Substitutions in a nanobody against the phosphocarrier protein HPr

Target, HPr from Bacillota: MKSRTYTIQNSIGLHARPAALFVKQATEFDAKIKVLKDSKEADAKSIISIMALGAKKGTDIMITADGPDDEKAIDALIKLLDSFTD

Starting nanobody (VHH): QVQLAETGGGLVQPGGARTLSCAASESSYLILGMGWYRQAPGKPRELVAEITILLQEDYGDSLKGRFTISRDNAANTVNLQMNNLAPEDTALYYCNAFTLYRNLFDDYWGQGTQVTVSS

Predicted starting complex, target first:
Amino acid sequence: MKSRTYTIQNSIGLHARPAALFVKQATEFDAKIKVLKDSKEADAKSIISIMALGAKKGTDIMITADGPDDEKAIDALIKLLDSFTD
Amino acid sequence: QVQLAETGGGLVQPGGARTLSCAASESSYLILGMGWYRQAPGKPRELVAEITILLQEDYGDSLKGRFTISRDNAANTVNLQMNNLAPEDTALYYCNAFTLYRNLFDDYWGQGTQVTVSS
Repeated sequence: MKSRTYTIQNSIGLHARPAALFVKQATEFDAKIKVLKDSKEADAKSIISIMALGAKKGTDIMITADGPDDEKAIDALIKLLDSFTD
Repeated sequence: QVQLAETGGGLVQPGGARTLSCAASESSYLILGMGWYRQAPGKPRELVAEITILLQEDYGDSLKGRFTISRDNAANTVNLQMNNLAPEDTALYYCNAFTLYRNLFDDYWGQGTQVTVSS
């Protein structure tokens, strides 16, 4: 199991369209992937769960991945989050 | 396919108010978000407001406070209340729906409704 903290940088955060891209990429991996914000936990492969986090600019999240491709999943998702520009 | 029916455009005086409405006519799609974008001549299309199926709202820069979005999930209808309208708000206003169908995410757009603010 691997985990990494990330601070949301894009102005609109993880809602609707960025969340859809995040979920779509997460589903490409076999690992069980979760995103934690405060005391909330979201399945990274569930669009409704990710949207419900309400993660916006400046929000700290922790991405955890448990599975054979855990490092690749985290690296890809962090790279995707970094690509979200205003 | 999602079809969007926009209403509420027209001519309005500076300082006036107007409500735009949009209804989506499709039951097979999960409509994750609905909202409004606008485009003035010679300018790029910009976000005005959007609201998710979870009723989370987002607004374009400096529009919060003057503009209020609301959504009726049962009717798949979104409303935009616009207050204190100024000539700078003159634009073609487009309804948007962001959808999920059979693991595919997609955007659907209305034809646009014109709002013109002039004295």

The site is a largely helical face of HPr beside the loop carrying H15. At the start, nanobody E50, N96 and D107 engage target R17, while nanobody L32, T52, L54, F98 and F105 cover nonpolar surface that includes target A16, A20, I47 and M51. Numbering runs sequentially along each chain.

Every structure and binding effect described here is computed, not measured. Each round makes substitutions in the incumbent, the best nanobody so far, and is judged against it.

1. Does F105Q enhance, reduce or preserve affinity for the target? It is predicted to reduce it. In CDR3, F105 lies against target A20 and I47, whereas glutamine only grazes A20 and K24. A polar amide is probably a poor replacement for a ring on this hydrophobic surface. The starting design remains the incumbent.

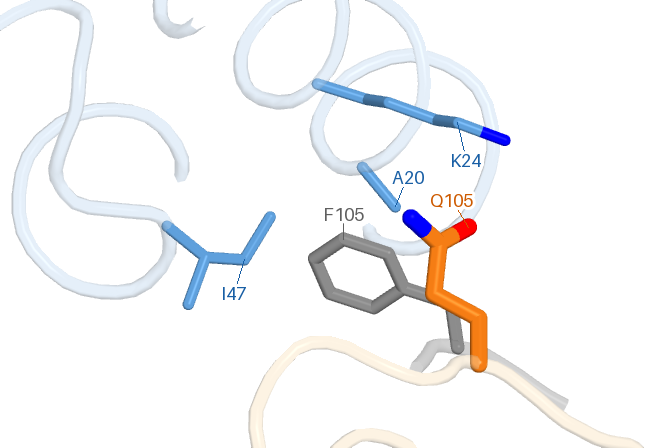
F105Q near target A20, K24 and I47, with the old side chain gray, the new one orange and target residues blue. In every panel, a dashed line is a polar contact in that particular model; only those that persist from model to model count as bonds in the text.

2. Is L32F a gain-of-affinity substitution? No, modelled affinity falls. L32 in CDR1 rests on target I47, and phenylalanine reaches M51 as well, but the pose shifts. Nanobody L47 now meets target I12, and E50 gains contacts with A16 and the R17 backbone. However, E50 loses its R17 salt bridge and L54 leaves target M51 and A52. The ring seems too bulky for the original arrangement, and L32 stays.

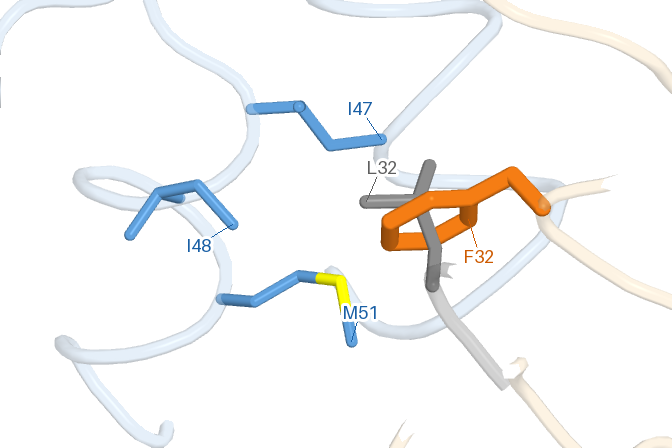
L32F beside target I47, I48 and M51.

3. Does T52A/D58L/F98H leave the target bound more firmly than the incumbent does? No, far less firmly, by prediction. The original residues touch target M51 (T52), H15 (D58), and A16, R17 and A20 (F98). The variant cannot be placed reliably on HPr, so its contacts are unknown and no single substitution can be blamed. All three are dropped.

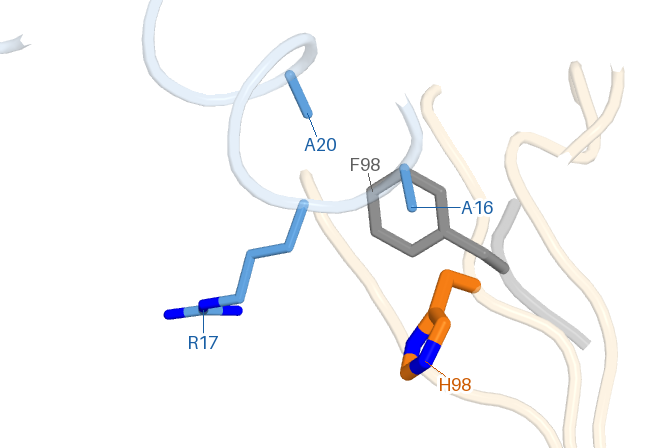
F98H with target A16, R17 and A20.

4. What is the expected binding outcome of D58I? Probably improved binding. D58 in CDR2 lies against target H15. Isoleucine keeps that contact and adds target I12, while nanobody T52 also meets H15. A nonpolar side chain plausibly suits the histidine ring better than a carboxylate, which is costly to shield from water. This variant becomes the incumbent.

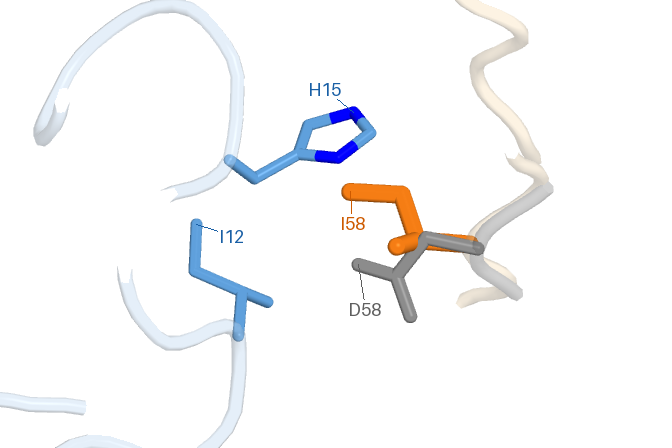
D58I beside target I12 and H15.

5. How would you classify the effect of L100D/N103Y/D106T on affinity? The prediction is affinity-enhancing. In CDR3, N103 has no lasting contact, but tyrosine lies across target V23 and T27 and hydrogen-bonds to the K45 backbone. Position 100 only brushes target I47 before and after, and 106 stays uninvolved. Tyrosine is the likeliest contributor, although this round does not isolate it. All three are carried forward.

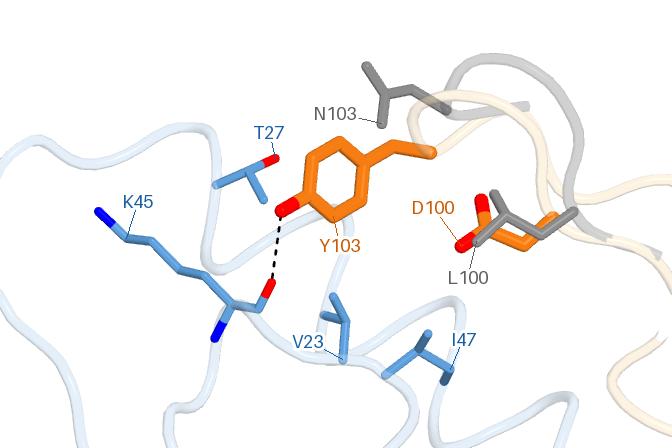
N103Y and L100D with target V23, T27, K45 and I47.

6. Does I58V bring a gain in affinity? No, computed affinity is essentially unchanged. Valine, one carbon shorter, gives up target I12 but still covers H15. This suggests that nonpolar contact with H15 matters more than the reach to I12. The incumbent keeps I58.

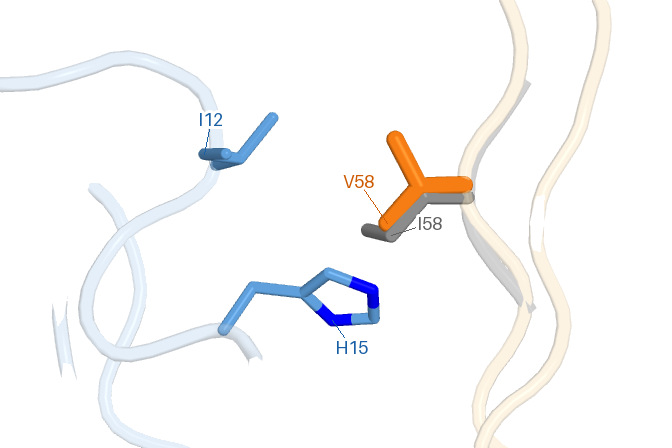
I58V beside target I12 and H15.

7. Would L54K hold the target more firmly? No, it is predicted to hold it much less firmly. L54 in CDR2 covers target M51 and A52, and lysine retains only A52. A new contact between nanobody I53 and target I48 does not compensate. Losing the methionine contact and bringing a charge to a hydrophobic patch probably both hurt. L54 stays.

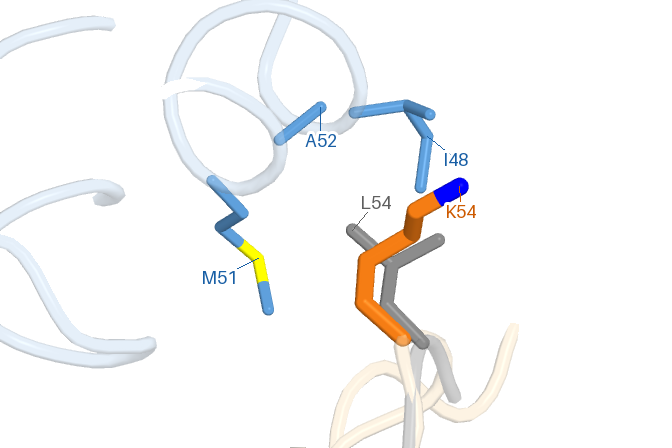
L54K with target I48, M51 and A52.

8. What should be expected of E50L? Probably greatly diminished binding. E50 in CDR2 forms a salt bridge with target R17, while leucine merely skims A16. The hydrogen bond from nanobody N96 to R17 also disappears, as does the contact of I58 with target I12. The glutamate appears to anchor a polar network that a hydrocarbon cannot support, and it is retained.

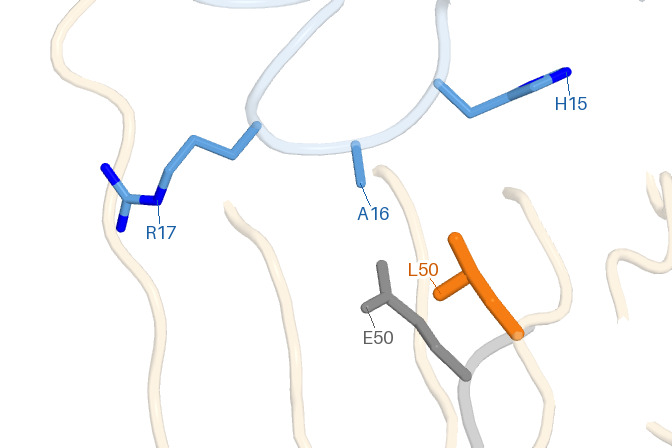
E50L near target H15, A16 and R17.

9. Is L32A/L54A/D107Y affinity-enhancing, affinity-reducing or neutral? Strongly affinity-reducing, as modelled. The alanines shorten leucines that cover target I47, M51 and A52, and tyrosine removes the charge that D107 pairs with R17. No dependable binding arrangement emerges, so these plausible costs cannot be separated. The incumbent stands.

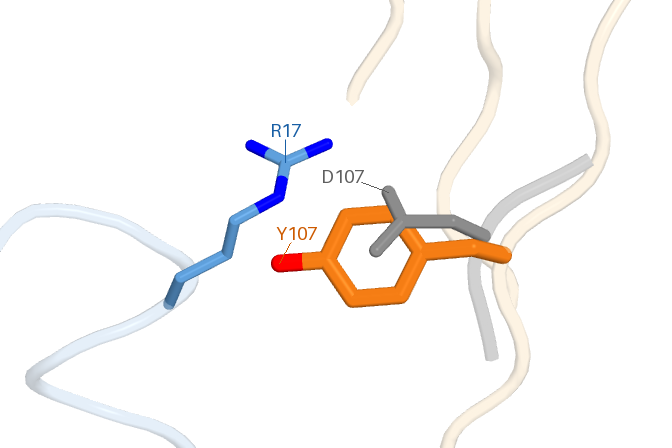
D107Y near target R17, with the variant laid onto the earlier design's pose.

10. Is L32I/D100E/F105W a gain-of-affinity combination? No, predicted affinity drops sharply. I32 adds target M51 to the I47 contact, and E100 loses the faint touch of D100 on I47. Tryptophan keeps the hold of F105 on target A20 and I47 and extends to V23 and K24. The larger ring may crowd the interface, but these mostly broader contacts do not explain the loss. None is kept.

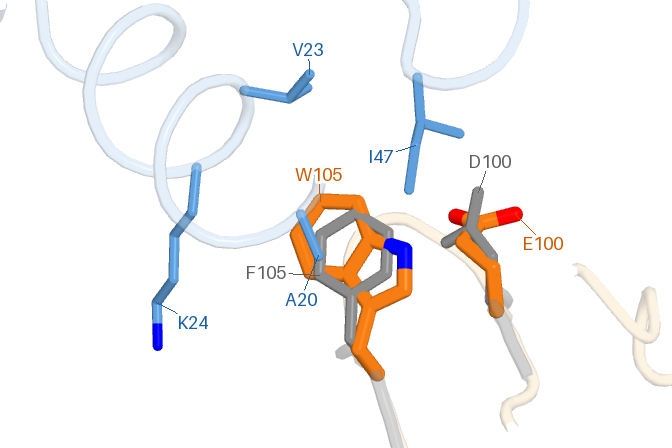
F105W and D100E with target A20, V23, K24 and I47.

11. Is the target bound more firmly with Y29H/I58Y/Y103R? No, far less firmly in the prediction. Position 29 makes no persistent contact either way. Y58 keeps target H15 but loses I12. R103 preserves the hydrogen bond to the target K45 backbone but abandons V23 and T27. The missing aromatic contact may matter, though the other substitutions could share the blame. The incumbent is unchanged.

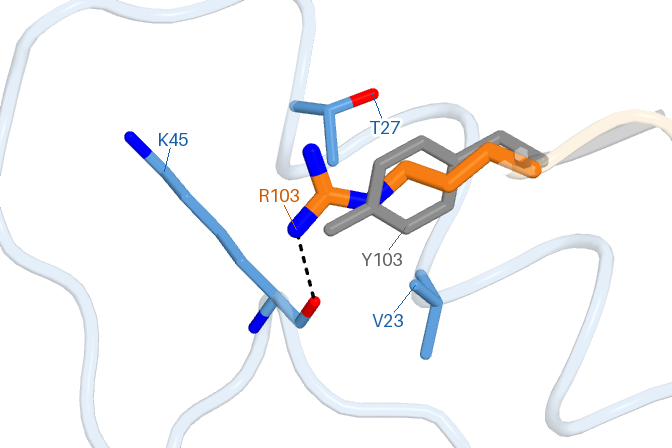
Y103R with target V23, T27 and K45.

12. What binding outcome is expected from L32F/Y103E/D107G? Probably much weaker binding. L32F is already unfavorable in round 2. Here it comes with a charge replacing the ring on target V23 and T27, and with removal of an acidic partner of R17. The resulting pose is too uncertain to give new contacts or apportion the loss. The set is discarded.

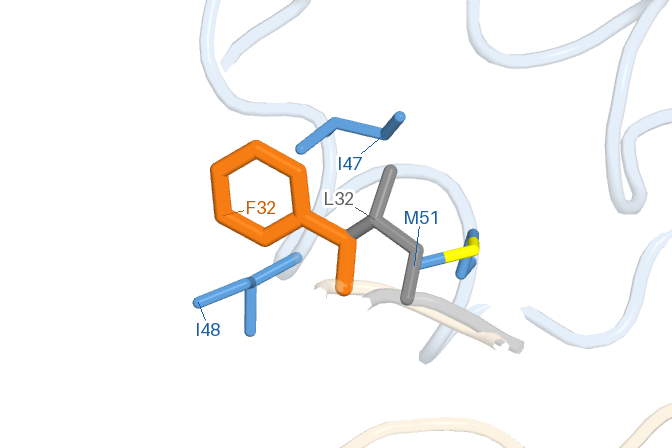
L32F beside target I47, I48 and M51.

13. Would you class G33A as enhancing, reducing or neutral for affinity? Enhancing, according to the computation. G33 in CDR1 has no consistent target contact, and alanine just reaches target A16. So light a touch hardly explains the gain; the methyl group may fill a small gap or steady the backbone. The new incumbent carries A33.

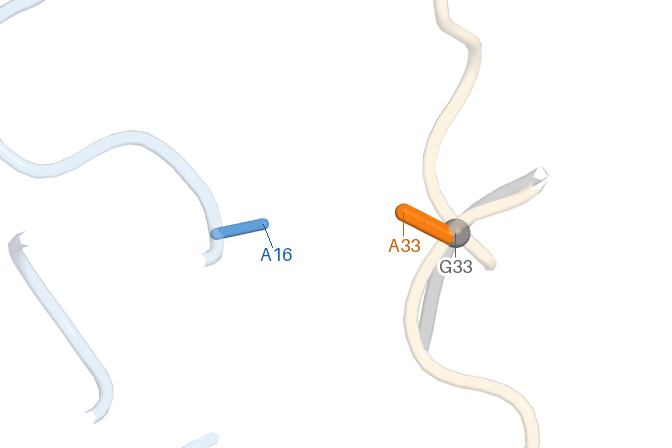
G33A near target A16.

14. Is I58G a gain-of-affinity substitution? No, it lowers predicted affinity. In the incumbent, I58 rests against target H15, and glycine leaves that contact empty. Together with rounds 4 and 6, this suggests that the position benefits from a nonpolar side chain, beyond simply shedding the aspartate. I58 remains.

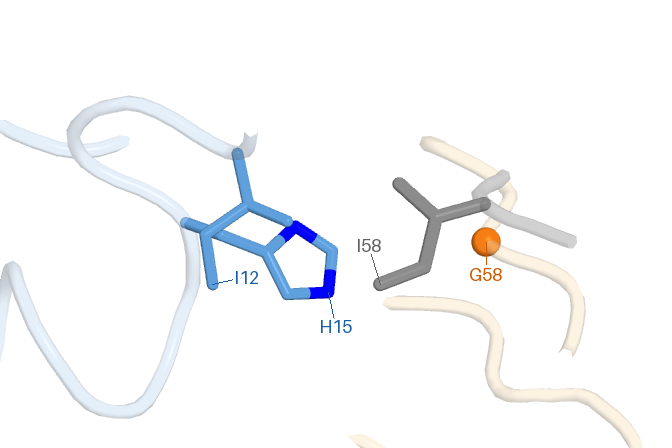
I58G with target I12 and H15.

15. Does E50Y grip the target more firmly than the incumbent? No, the modelled grip is much weaker. Glutamate hydrogen-bonds to target H15 and pairs with R17; tyrosine trades both for contact with A16. As with leucine, an uncharged side chain apparently cannot replace the carboxylate. E50 is kept.

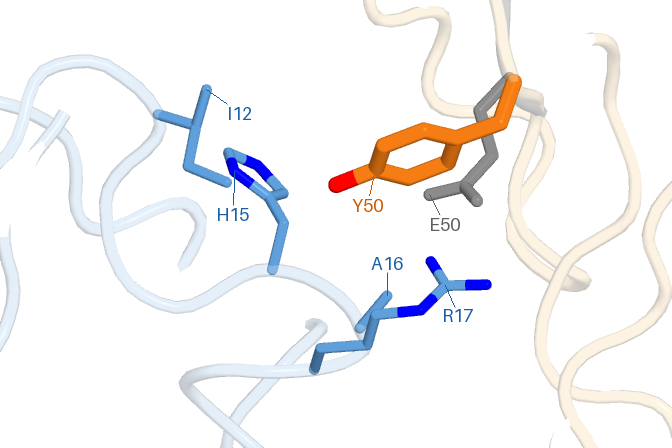
E50Y among target I12, H15, A16 and R17.

16. What is the expected effect of L32I alone? Probably unchanged binding. Both isomers sit against target I47, so an aliphatic side chain of this size seems sufficient. The result also suggests that the loss in round 10 owes more to D100E, F105W or the combination. The incumbent keeps leucine.

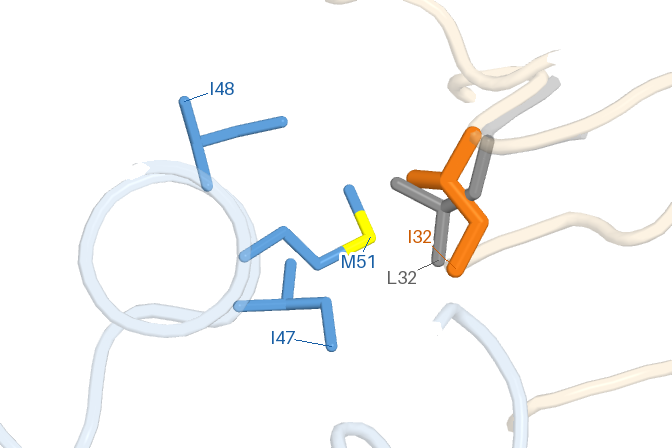
L32I beside target I47, I48 and M51.

17. Is I53T affinity-enhancing, affinity-reducing or neutral? It is predicted to be about neutral. Isoleucine and threonine at this CDR2 position both make only glancing contact with target I48. A smaller, more polar residue probably costs little where so little is buried. I53 stays.

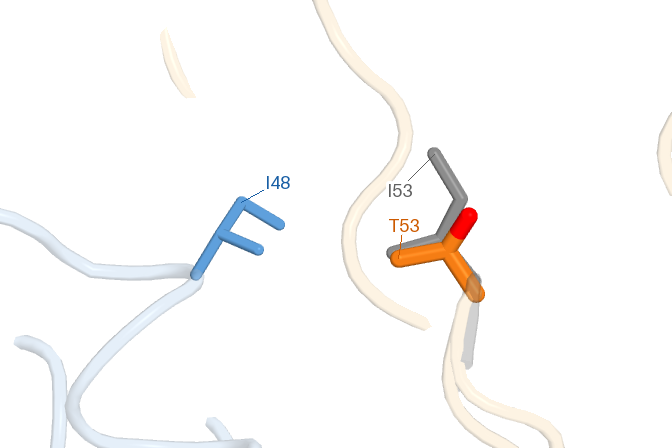
I53T near target I48.

18. Does F98L improve affinity? No, computed affinity declines. F98 in CDR3 spans target A16, R17 and A20, while leucine reaches only the first two. The broad ring seems better able to cover the flat patch left by two alanines on a helix. F98 is retained.

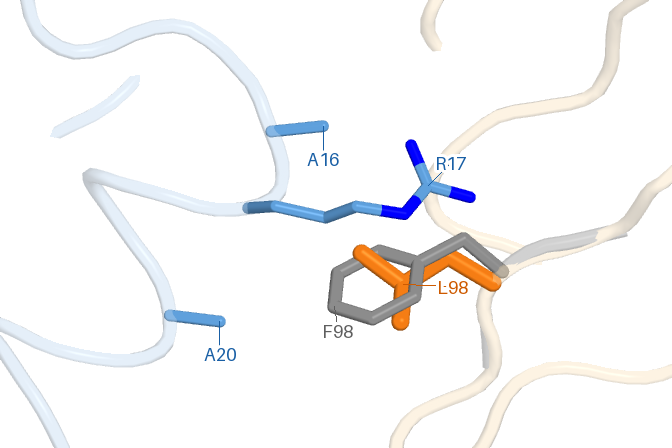
F98L with target A16, R17 and A20.

19. Does L32Y leave the target more firmly bound? No, it is expected to be far less firmly bound. Tyrosine keeps the leucine's contact with target I47 and adds I48, but nanobody T52 loses target M51 and F105 loses K24. As with phenylalanine, the ring appears to gain local contact by unsettling its neighbors. L32 is kept.

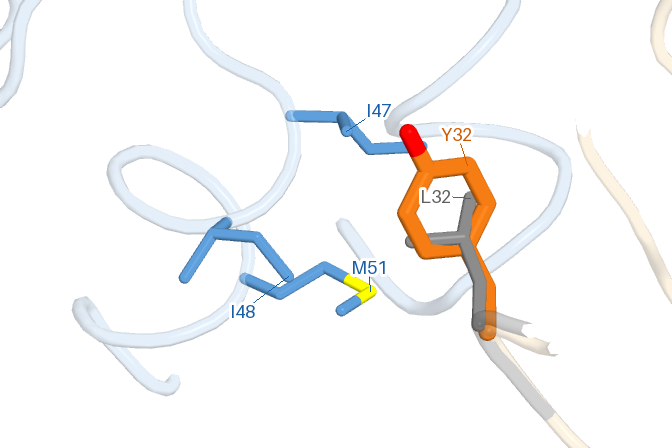
L32Y beside target I47, I48 and M51.

The best design overall is the incumbent from round 13, carrying G33A/D58I/L100D/N103Y/D106T. It is predicted to bind far better than the start, and its interface is modelled with confidence.

Final nanobody: QVQLAETGGGLVQPGGARTLSCAASESSYLILAMGWYRQAPGKPRELVAEITILLQEIYGDSLKGRFTISRDNAANTVNLQMNNLAPEDTALYYCNAFTDYRYLFTDYWGQGTQVTVSS

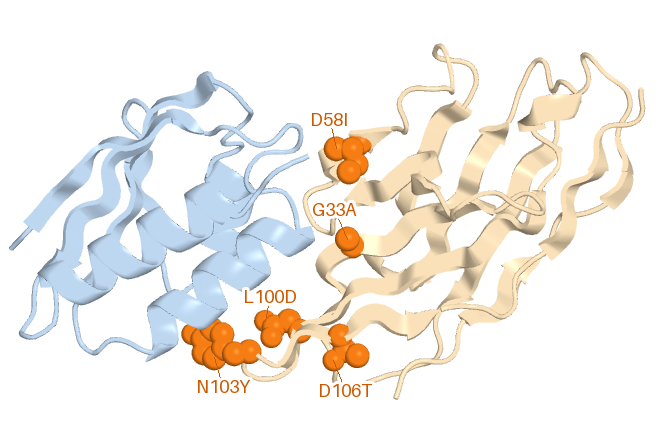
The whole final complex, with the target pale blue, the nanobody pale orange and side chains that differ from the start shown as orange spheres.

On this target, the predictions favor a polar anchor surrounded by closely fitted nonpolar contacts. The anchor is nanobody E50, whose carboxylate engages target H15 and R17. N96 and D107 also engage R17, although neither is tested alone. Aliphatic residues suit three positions: leucine or isoleucine at 32 against target I47, leucine at 54 against M51 and A52, and isoleucine or valine at 58 against H15. Nanobody L30 adds contact with target I48, and T52 and Q56 with M51.

In CDR3, the predictions favor phenylalanine at 98 and 105, covering the helix around target A20. Tyrosine at 103 extends the interface to target V23, T27 and K45, though its benefit is seen only alongside other substitutions. Alanine is preferred to glycine at 33, and 53 tolerates threonine. The changes they disfavor are an uncharged residue at 50, a ring at 32, lysine at 54, aspartate or glycine at 58, leucine at 98 and glutamine at 105. Reaching more target residues is no advantage in these models when it disturbs the contacts already in place.